A tryptophan on a helix, with small polar residues and glutamates nearby, is the most distinctive feature of this site. The target is the UPF0147 protein EF806_02545 from Euryarchaeota, or possibly one domain of it, and the binder is a nanobody. Every structure and binding effect described here is computed, not measured.

Target sequence: MMSTKEETIRECVDIIEKIIADASVPKNIRRVVGEVRSNILDESKDIPMRATMAISLLEEISSDSNMPLPTRTKIWEVISLLETISVD

Starting nanobody: DVQLVESGGGLVQPGGSLRLSCAASGRTSSIVTDGWFRQAPGKEREFVVAIFPLGRTVDAVSLEGRFTISRDNAKNTVYLQINSLRPEDTAVYYCASLVIRRRGGGGPYVSPEYWGQGTLVTVSS

Modelled complex:
């Protein structure tokens, strides 16, 4: 049985993997999202820390006006989910 | 179901300011992400600014900080403050929302995106 935080991480990874697999997403965005995946799966850190680091990376690329809209909404979903576990 | 209605658009002069409102109804949770997008004639809809559940904001860097989002949870309303208006800001402005929901006894998930119908801002040249 997974905790609520672990379920949230799984949801985030599922969304992230869709971004990484999408060839229409610019390579620099896919690279940063790959780094986000590594951060949220890094079990050497507690979950709130993983979430906070991941949010910081995603916010940096979220200011890029050239991001395709479908990709932006997926990044919104990930940030929104990560915020629910960043302070718990 | 969630409905979003924008208002406050109109004709403004360059250098002016305008505040748009987005009234939300039908939300069952206060854990939401709200944002503003715009679509100029002949262009794709583009991101302007967002506010996340804990109040953190992100804006499009190309807009040079002229666009500020705020949220009044008591009124269930999101605002967009637009300063130093330029003719290239002429567009239909849309608010958008994602709602964090919970399964019964399960973890959180994100609703489908909700969009308003838009409000037109025209900046005279």
């Amino acid at each position: 049985m997974m905790s609520t935080k672990e379920e949230t991480i799984r949801e985030c990874v599922d969304i992230i993997e869709k971004i990484i697999a999408d060839a229409s997403v610019p390579k620099n965005i896919r690279r940063v999202v790959g780094e986000v995946r590594s951060n949220i799966l890094d079990e050497s850190k507690d979950i709130p820390m993983r979430a906070t680091m991941a949010i910081s990376l995603l916010e940096e690329i979220s200011s890029d006006s050239n991001m395709p809209l479908p990709t932006r909404t997926k990044i919104w979903e990930v940030i929104s989910l990560l915020e629910t576990i960043s302070v718990d | 179901d969630v409905q979003l209605v924008e208002s406050g658009g109109g004709l403004v002069q360059p250098g002016g300011s305008l505040r748009l409102s987005c009234a939300a109804s039908g939300r069952t949770s206060s854990i939401v992400t709200d944002g503003w997008f715009r679509q100029a004639p002949g262009k794709e809809r583009e991101f302007v600014v967002a506010i996340f559940p804990l109040g953190r904001t992100v804006d499009a860097v190309s807009l040079e900080g002229r666009f500020t989002i705020s949220r009044d949870n008591a009124k269930n309303t999101v605002y967009l403050q637009i300063n130093s208006l330029r003719p290239e800001d002429t567009a239909v402005y849309y608010c958008a929302s994602l709602v964090i929901r919970r399964r019964g006894g399960g973890g959180p998930y994100v609703s489908p995106e909700y969009w308003g119908q838009g409000t037109l801002v025209t900046v005279s040249s």

Numbering runs sequentially along each chain rather than by an antibody scheme. That tryptophan is the target's W76, initially surrounded by the binder's T33, F37, F47, A50, F52, A96 and L98. All mutations are in the binder, and each variant is made from and compared with the current lead, at first the starting nanobody.

What does L98->F do in CDR3?

Result: Predicted affinity falls sharply. The leucine lies against target W76 and E77, whereas the phenylalanine variant cannot be placed reliably. A rigid ring may not fit this crowded spot, though there is no dependable structure to confirm it.

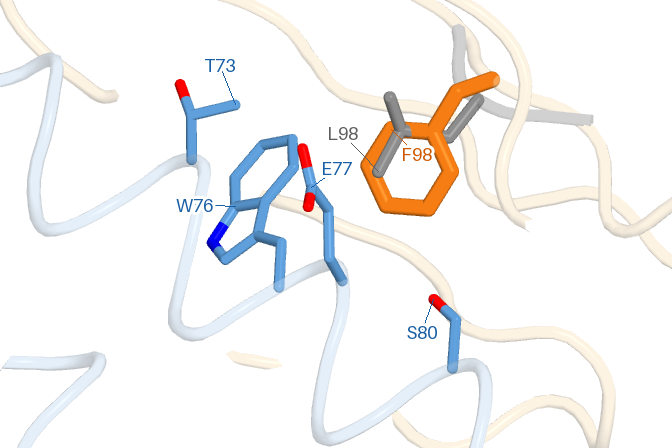
L98->F beside target T73, W76, E77 and S80, with the old side chain gray, the new one orange and target residues blue. Only one of the repeated predictions is pictured each time, with dashes for its possible hydrogen bonds; some don't hold up in repeat predictions, and the text doesn't count them.

How does L54->F fare in CDR2?

Result: It is predicted to weaken binding. Both residues rest on target E83 and hydrogen-bond to it through the backbone, and phenylalanine also reaches target V87. Extra hydrophobic contact evidently need not help, perhaps because the ring sits beside a charged group.

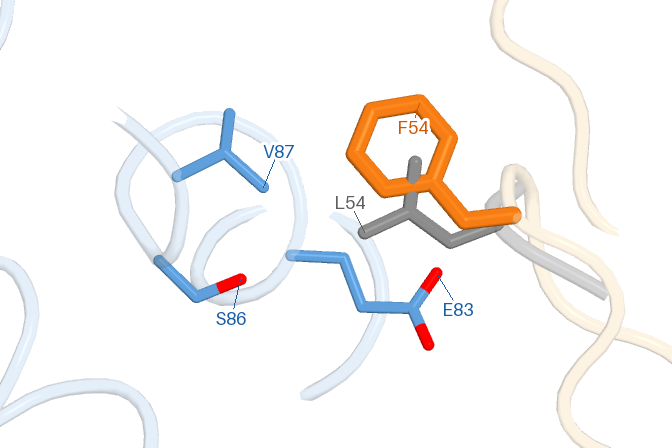
L54->F with target E83, S86 and V87.

What happens when D34->N in CDR1 joins F52->W in CDR2?

Result: The pair ranks far worse. In the current lead, D34 only grazes target W76, while F52 packs against target W76 and I79. The variant has no trustworthy pose. The larger ring could crowd that patch, but the lost charge could also matter.

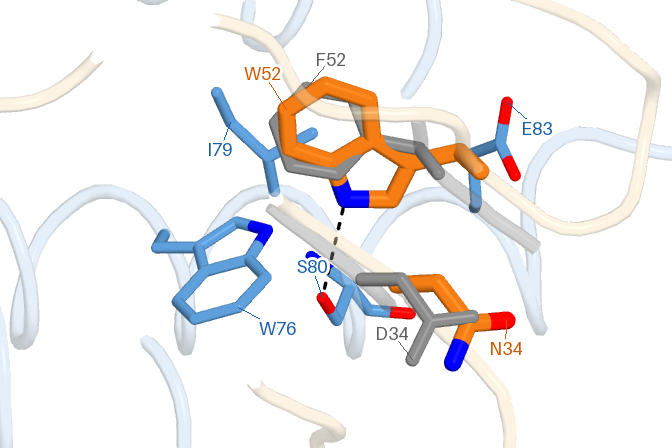
D34->N and F52->W with target W76, I79, S80 and E83.

What comes of V110->S in CDR3?

Result: Predicted affinity rises greatly, and this variant becomes the current lead. Valine sits on target E77 and L81, while serine makes no persistent contact. Elsewhere in the loop, I100 takes up those same target residues and R102 hydrogen-bonds to target T8, although G107 and P108 let go of target E7 and T8. Removing the valine seems to let CDR3 settle more favorably.

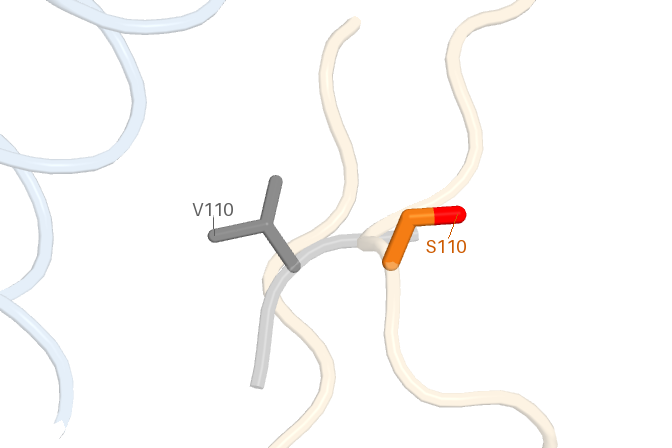
V110->S, with the old binder laid onto the new pose and no target residue near enough to draw.

How do G35->D in CDR1 and L98->P in CDR3 act together?

Result: The predicted effect is strongly negative. Aspartate hydrogen-bonds to target W76, which glycine hardly reaches, but proline gives up leucine's packing on target W76 and E77. The binder shifts, and its F37 also leaves the tryptophan. A new hydrogen bond probably cannot repay the lost packing, though neither mutation is isolated.

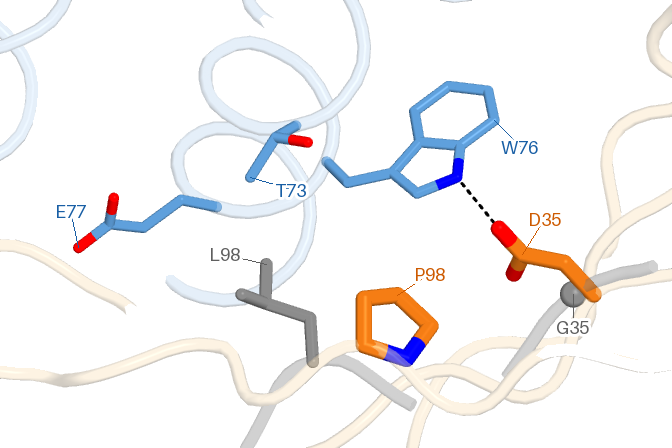
G35->D and L98->P with target T73, W76 and E77.

What does T33->V do in CDR1?

Result: Predicted affinity is essentially unchanged, so the mutation is not kept. Valine still touches target W76 but lacks the hydroxyl that bonds to target S80. Binder R56 gains a salt bridge to target E83, while binder L98 and I100 lose packing on target E77 and L81. The changes may simply cancel.

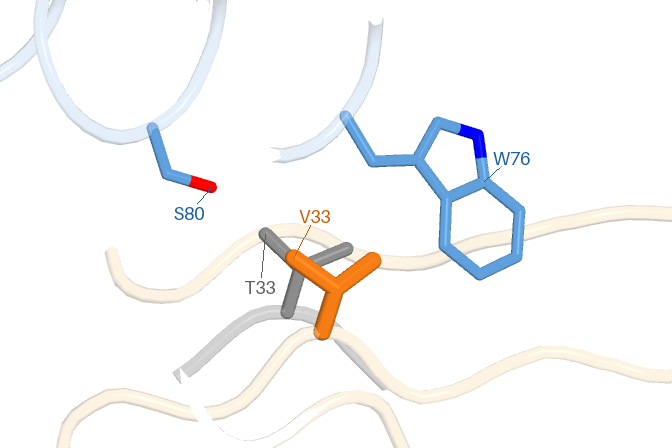
T33->V with target W76 and S80.

What about L54->G in CDR2 with P108->R in CDR3?

Result: This variant ranks better and is the new current lead. Glycine gives up leucine's packing and backbone bond to target E83, and neither residue at 108 holds a lasting contact. Binder F52, P53 and Y109 gain packing on target E59, E83 and L81 respectively, while other packing is lost. The loops may be readjusting, but the credit cannot be divided between the mutations.

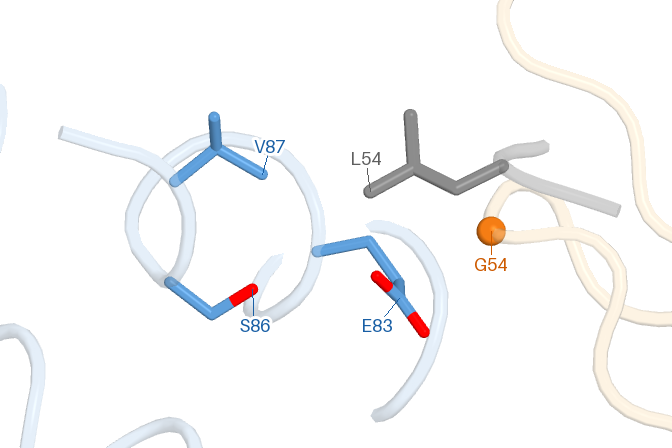
L54->G with target E83, S86 and V87.

What is the effect of G35->R?

Result: Predicted affinity is much lower. Arginine reaches target W76, but binder T33 and A50 lose their hold on that ring and binder F37 leaves target R72. The space left by glycine appears to be what lets its neighbors close around the tryptophan.

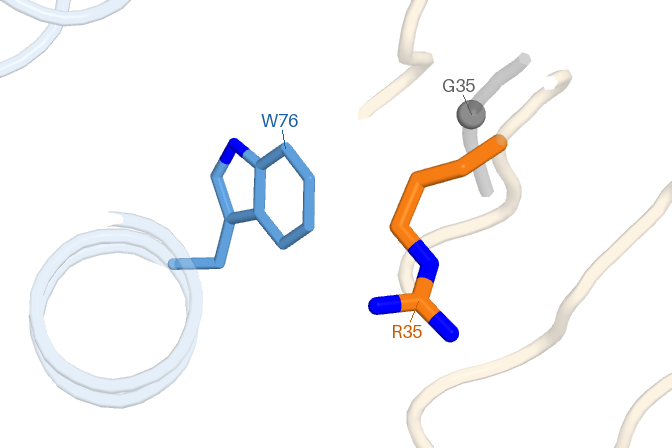
G35->R with target W76.

How does P53->A fare in CDR2?

Result: Predicted affinity falls. Proline rests on target S80 and E83, whereas alanine merely brushes E83. The ring probably supplies both a contact surface and a restraint on the loop.

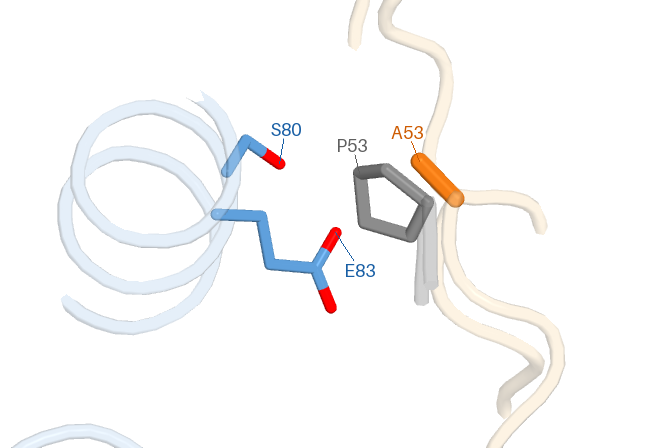
P53->A with target S80 and E83.

What follows from T33->S?

Result: The variant ranks far worse. Serine keeps both the packing on target W76 and the hydrogen bond to target S80, and binder R56 gains a salt bridge to target E83. These contacts do not explain the drop. Threonine's methyl group, which valine retains, may fill space that serine leaves empty.

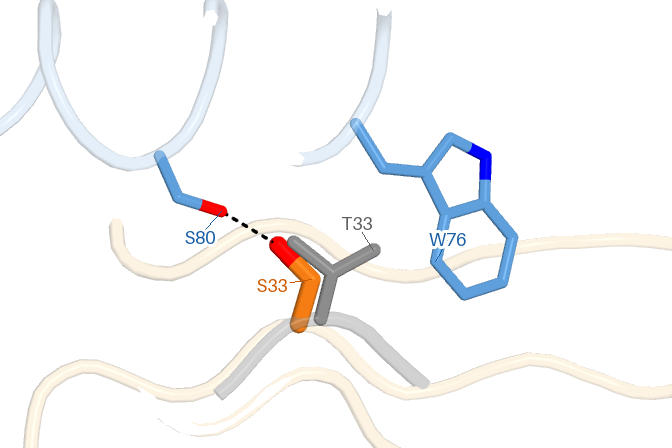
T33->S with target W76 and S80.

What does V58->H do in CDR2?

Result: It is predicted to weaken binding greatly. Valine lies on target S62 and S63. Histidine keeps S62, loses S63, and packs and hydrogen-bonds with target E59, while the binder's D59 gains a backbone bond to S63. The added bonds leave the result unexplained, although a compact side chain may fit this helix surface better.

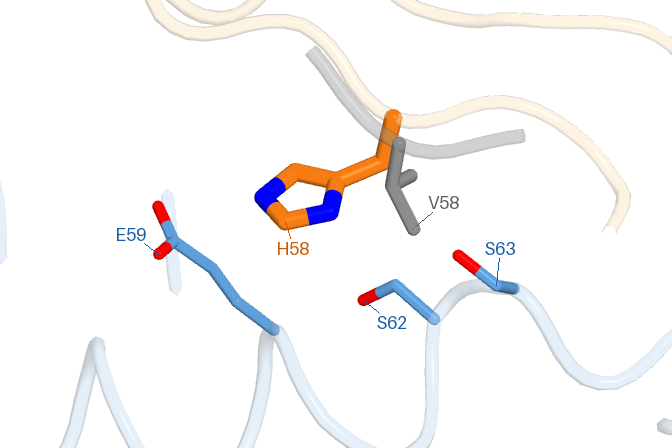
V58->H with target E59, S62 and S63.

How does T33->V behave now that the current lead carries G54 and R108?

Result: Predicted affinity is higher, and the valine is carried forward. Again it keeps target W76 and loses the bond to target S80, but here the pose shifts. Binder G54 makes a backbone bond to target E83, and binder R56 packs on target I55 and forms a salt bridge with E83, while F52 and P53 lose some packing. The value of a mutation apparently depends on the sequence around it.

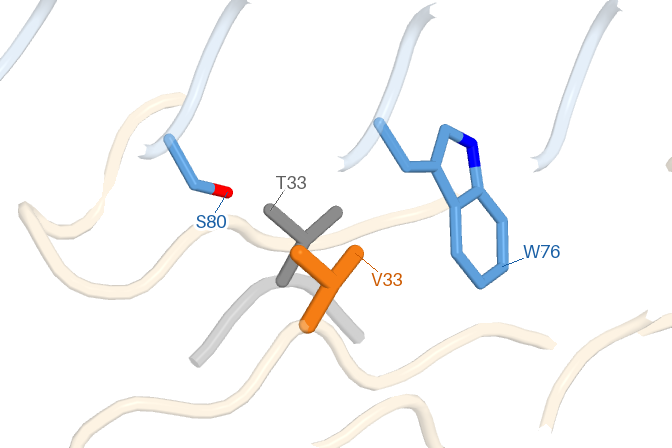
T33->V with target W76 and S80.

What comes of P53->N?

Result: The predicted effect is negative. Asparagine loses proline's contact with target S80 and scarcely reaches target E83. In CDR3, R103 gains a salt bridge to target D14, but G106 and G107 lose backbone bonds to target K18 and E77. As with alanine, losing the ring may loosen the fit.

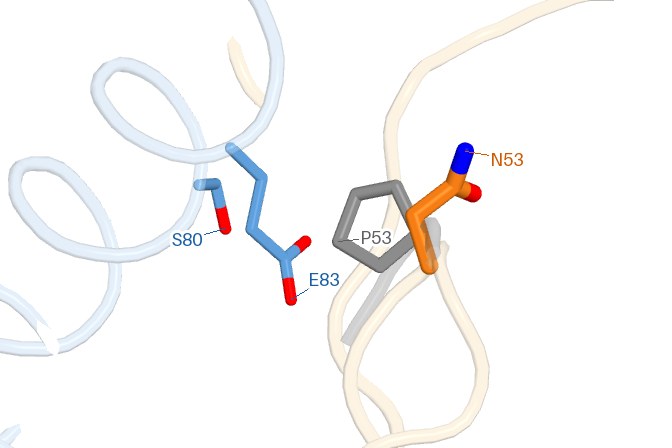
P53->N with target S80 and E83.

And what of G54->T?

Result: It ranks about level, so glycine stays. Glycine bonds to target E83 through its backbone, while threonine both hydrogen-bonds to E83 and packs on it. A small polar side chain seems acceptable beside this carboxylate without adding any advantage.

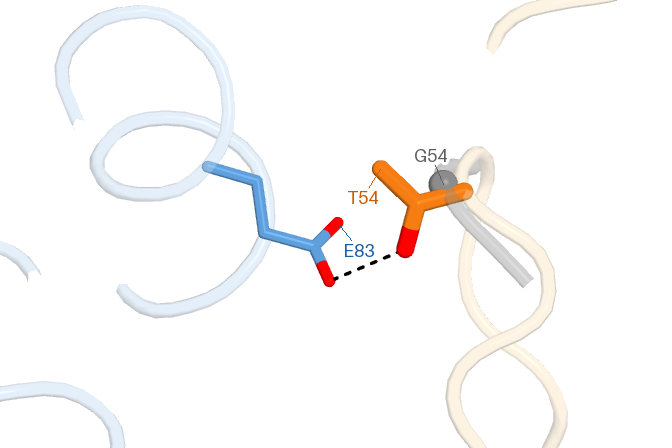
G54->T with target E83.

What happens with P112->I in CDR3?

Result: Predicted affinity drops steeply. Proline packs on target L69 and W76, but isoleucine finds no stable contact. The pose moves, and despite new contacts with target E77 and L81, binder R102 loses its links to target T8 and E11. Proline probably helps shape the loop in a way that hydrophobicity alone cannot.

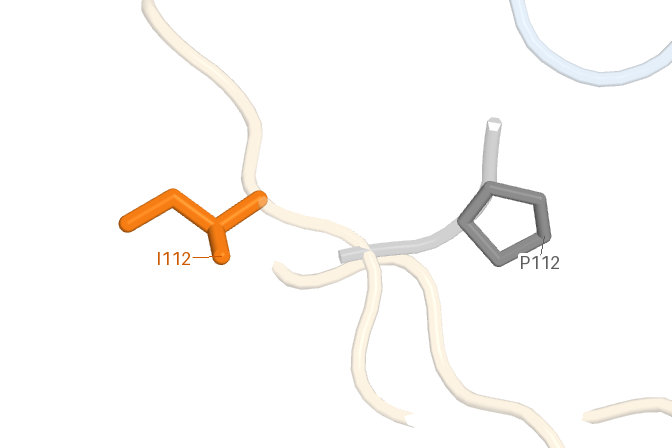
P112->I, with the old binder laid onto the new pose and no target residue near enough to draw.

How does F52->K in CDR2 fare alongside G107->W in CDR3?

Result: Together they rank far worse, and no reliable pose emerges. In the current lead, F52 covers target W76 and I79, and the G107 backbone bonds to target E77. A charge on that hydrophobic patch or a bulky ring in the glycine-rich loop could each be responsible.

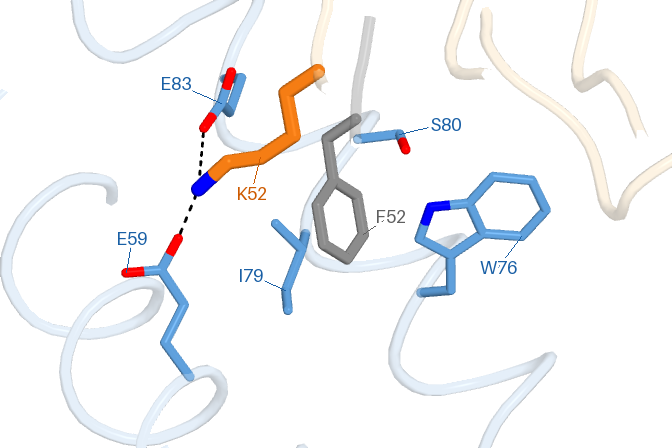
F52->K with target E59, W76, I79, S80 and E83.

What does P53->L do?

Result: Predicted affinity is far lower. Leucine loses the contact with target S80 and only skims target E83. The backbone bonds from binder G54, G106 and G107 to target E83, K18 and E77 also go. Since small, polar and hydrophobic replacements all fall short, proline's particular shape is the likely requirement.

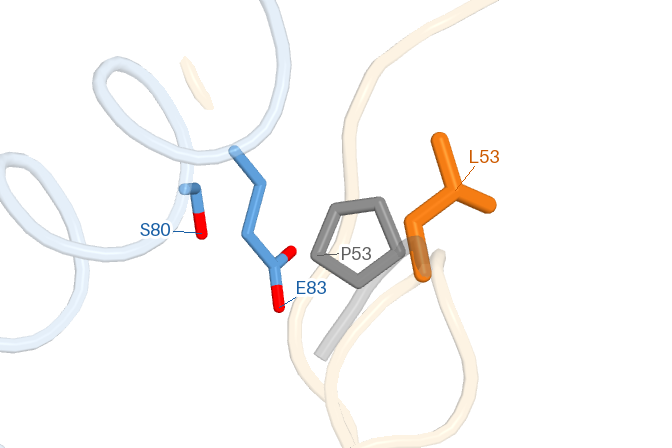
P53->L with target S80 and E83.

What is the effect of G35->P?

Result: It is predicted to weaken binding. Proline packs on target W76 where glycine barely does, but binder P112 loses that ring, and binder F37 and I100 lose target R72 and S80. As with arginine, filling this space seems to displace more useful contacts.

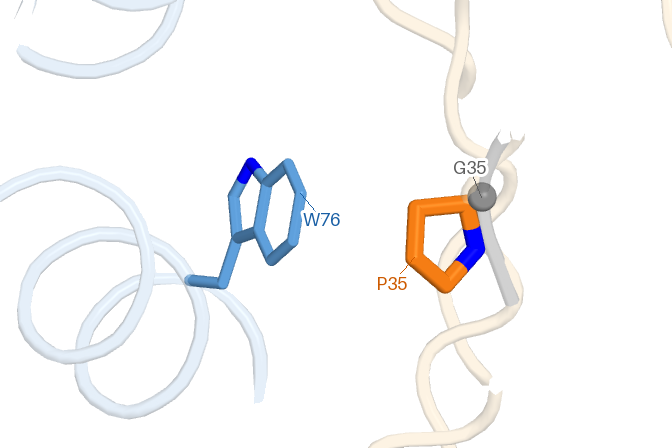
G35->P with target W76.

The best design overall carries T33->V, L54->G, P108->R and V110->S. It ranks far better than the starting nanobody, and its interface is modelled with confidence.

Final nanobody: DVQLVESGGGLVQPGGSLRLSCAASGRTSSIVVDGWFRQAPGKEREFVVAIFPGGRTVDAVSLEGRFTISRDNAKNTVYLQINSLRPEDTAVYYCASLVIRRRGGGGRYSSPEYWGQGTLVTVSS

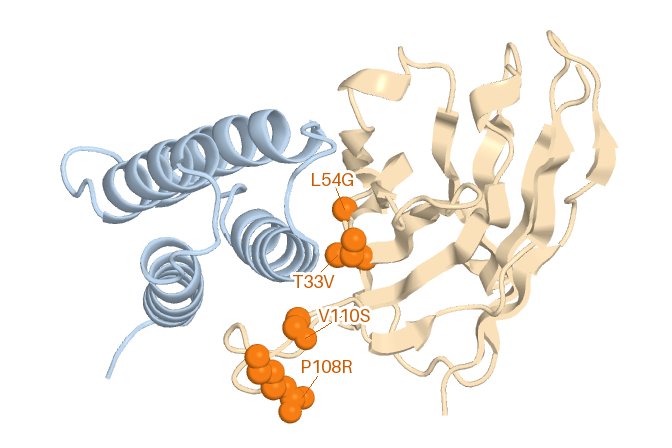
The whole final complex, with the target pale blue, the binder pale orange and side chains that differ from the start as orange spheres.

What, then, does this target want? The predictions favor a close-fitting hydrophobic pocket for its W76, built from binder V33, F37, F47, A50, F52, L98 and P112. They prefer a small branched side chain at 33, glycine at 35 to leave room, leucine at 98, and proline at both 53 and 112.

Around that pocket, the modelled interface turns polar. Binder R56 pairs with target E59 and E83, binder R102 engages target T8 and E11, and the backbones of binder G106 and G107 bond to target E77. A compact valine at binder position 58 suits target S62 and S63, glycine or threonine serves at 54, and serine is favored over valine at 110. The predictions argue against filling position 35, trimming 33 to serine, replacing either of those prolines, or introducing larger rings at 54, 58 or 98, even where the change adds a contact of its own.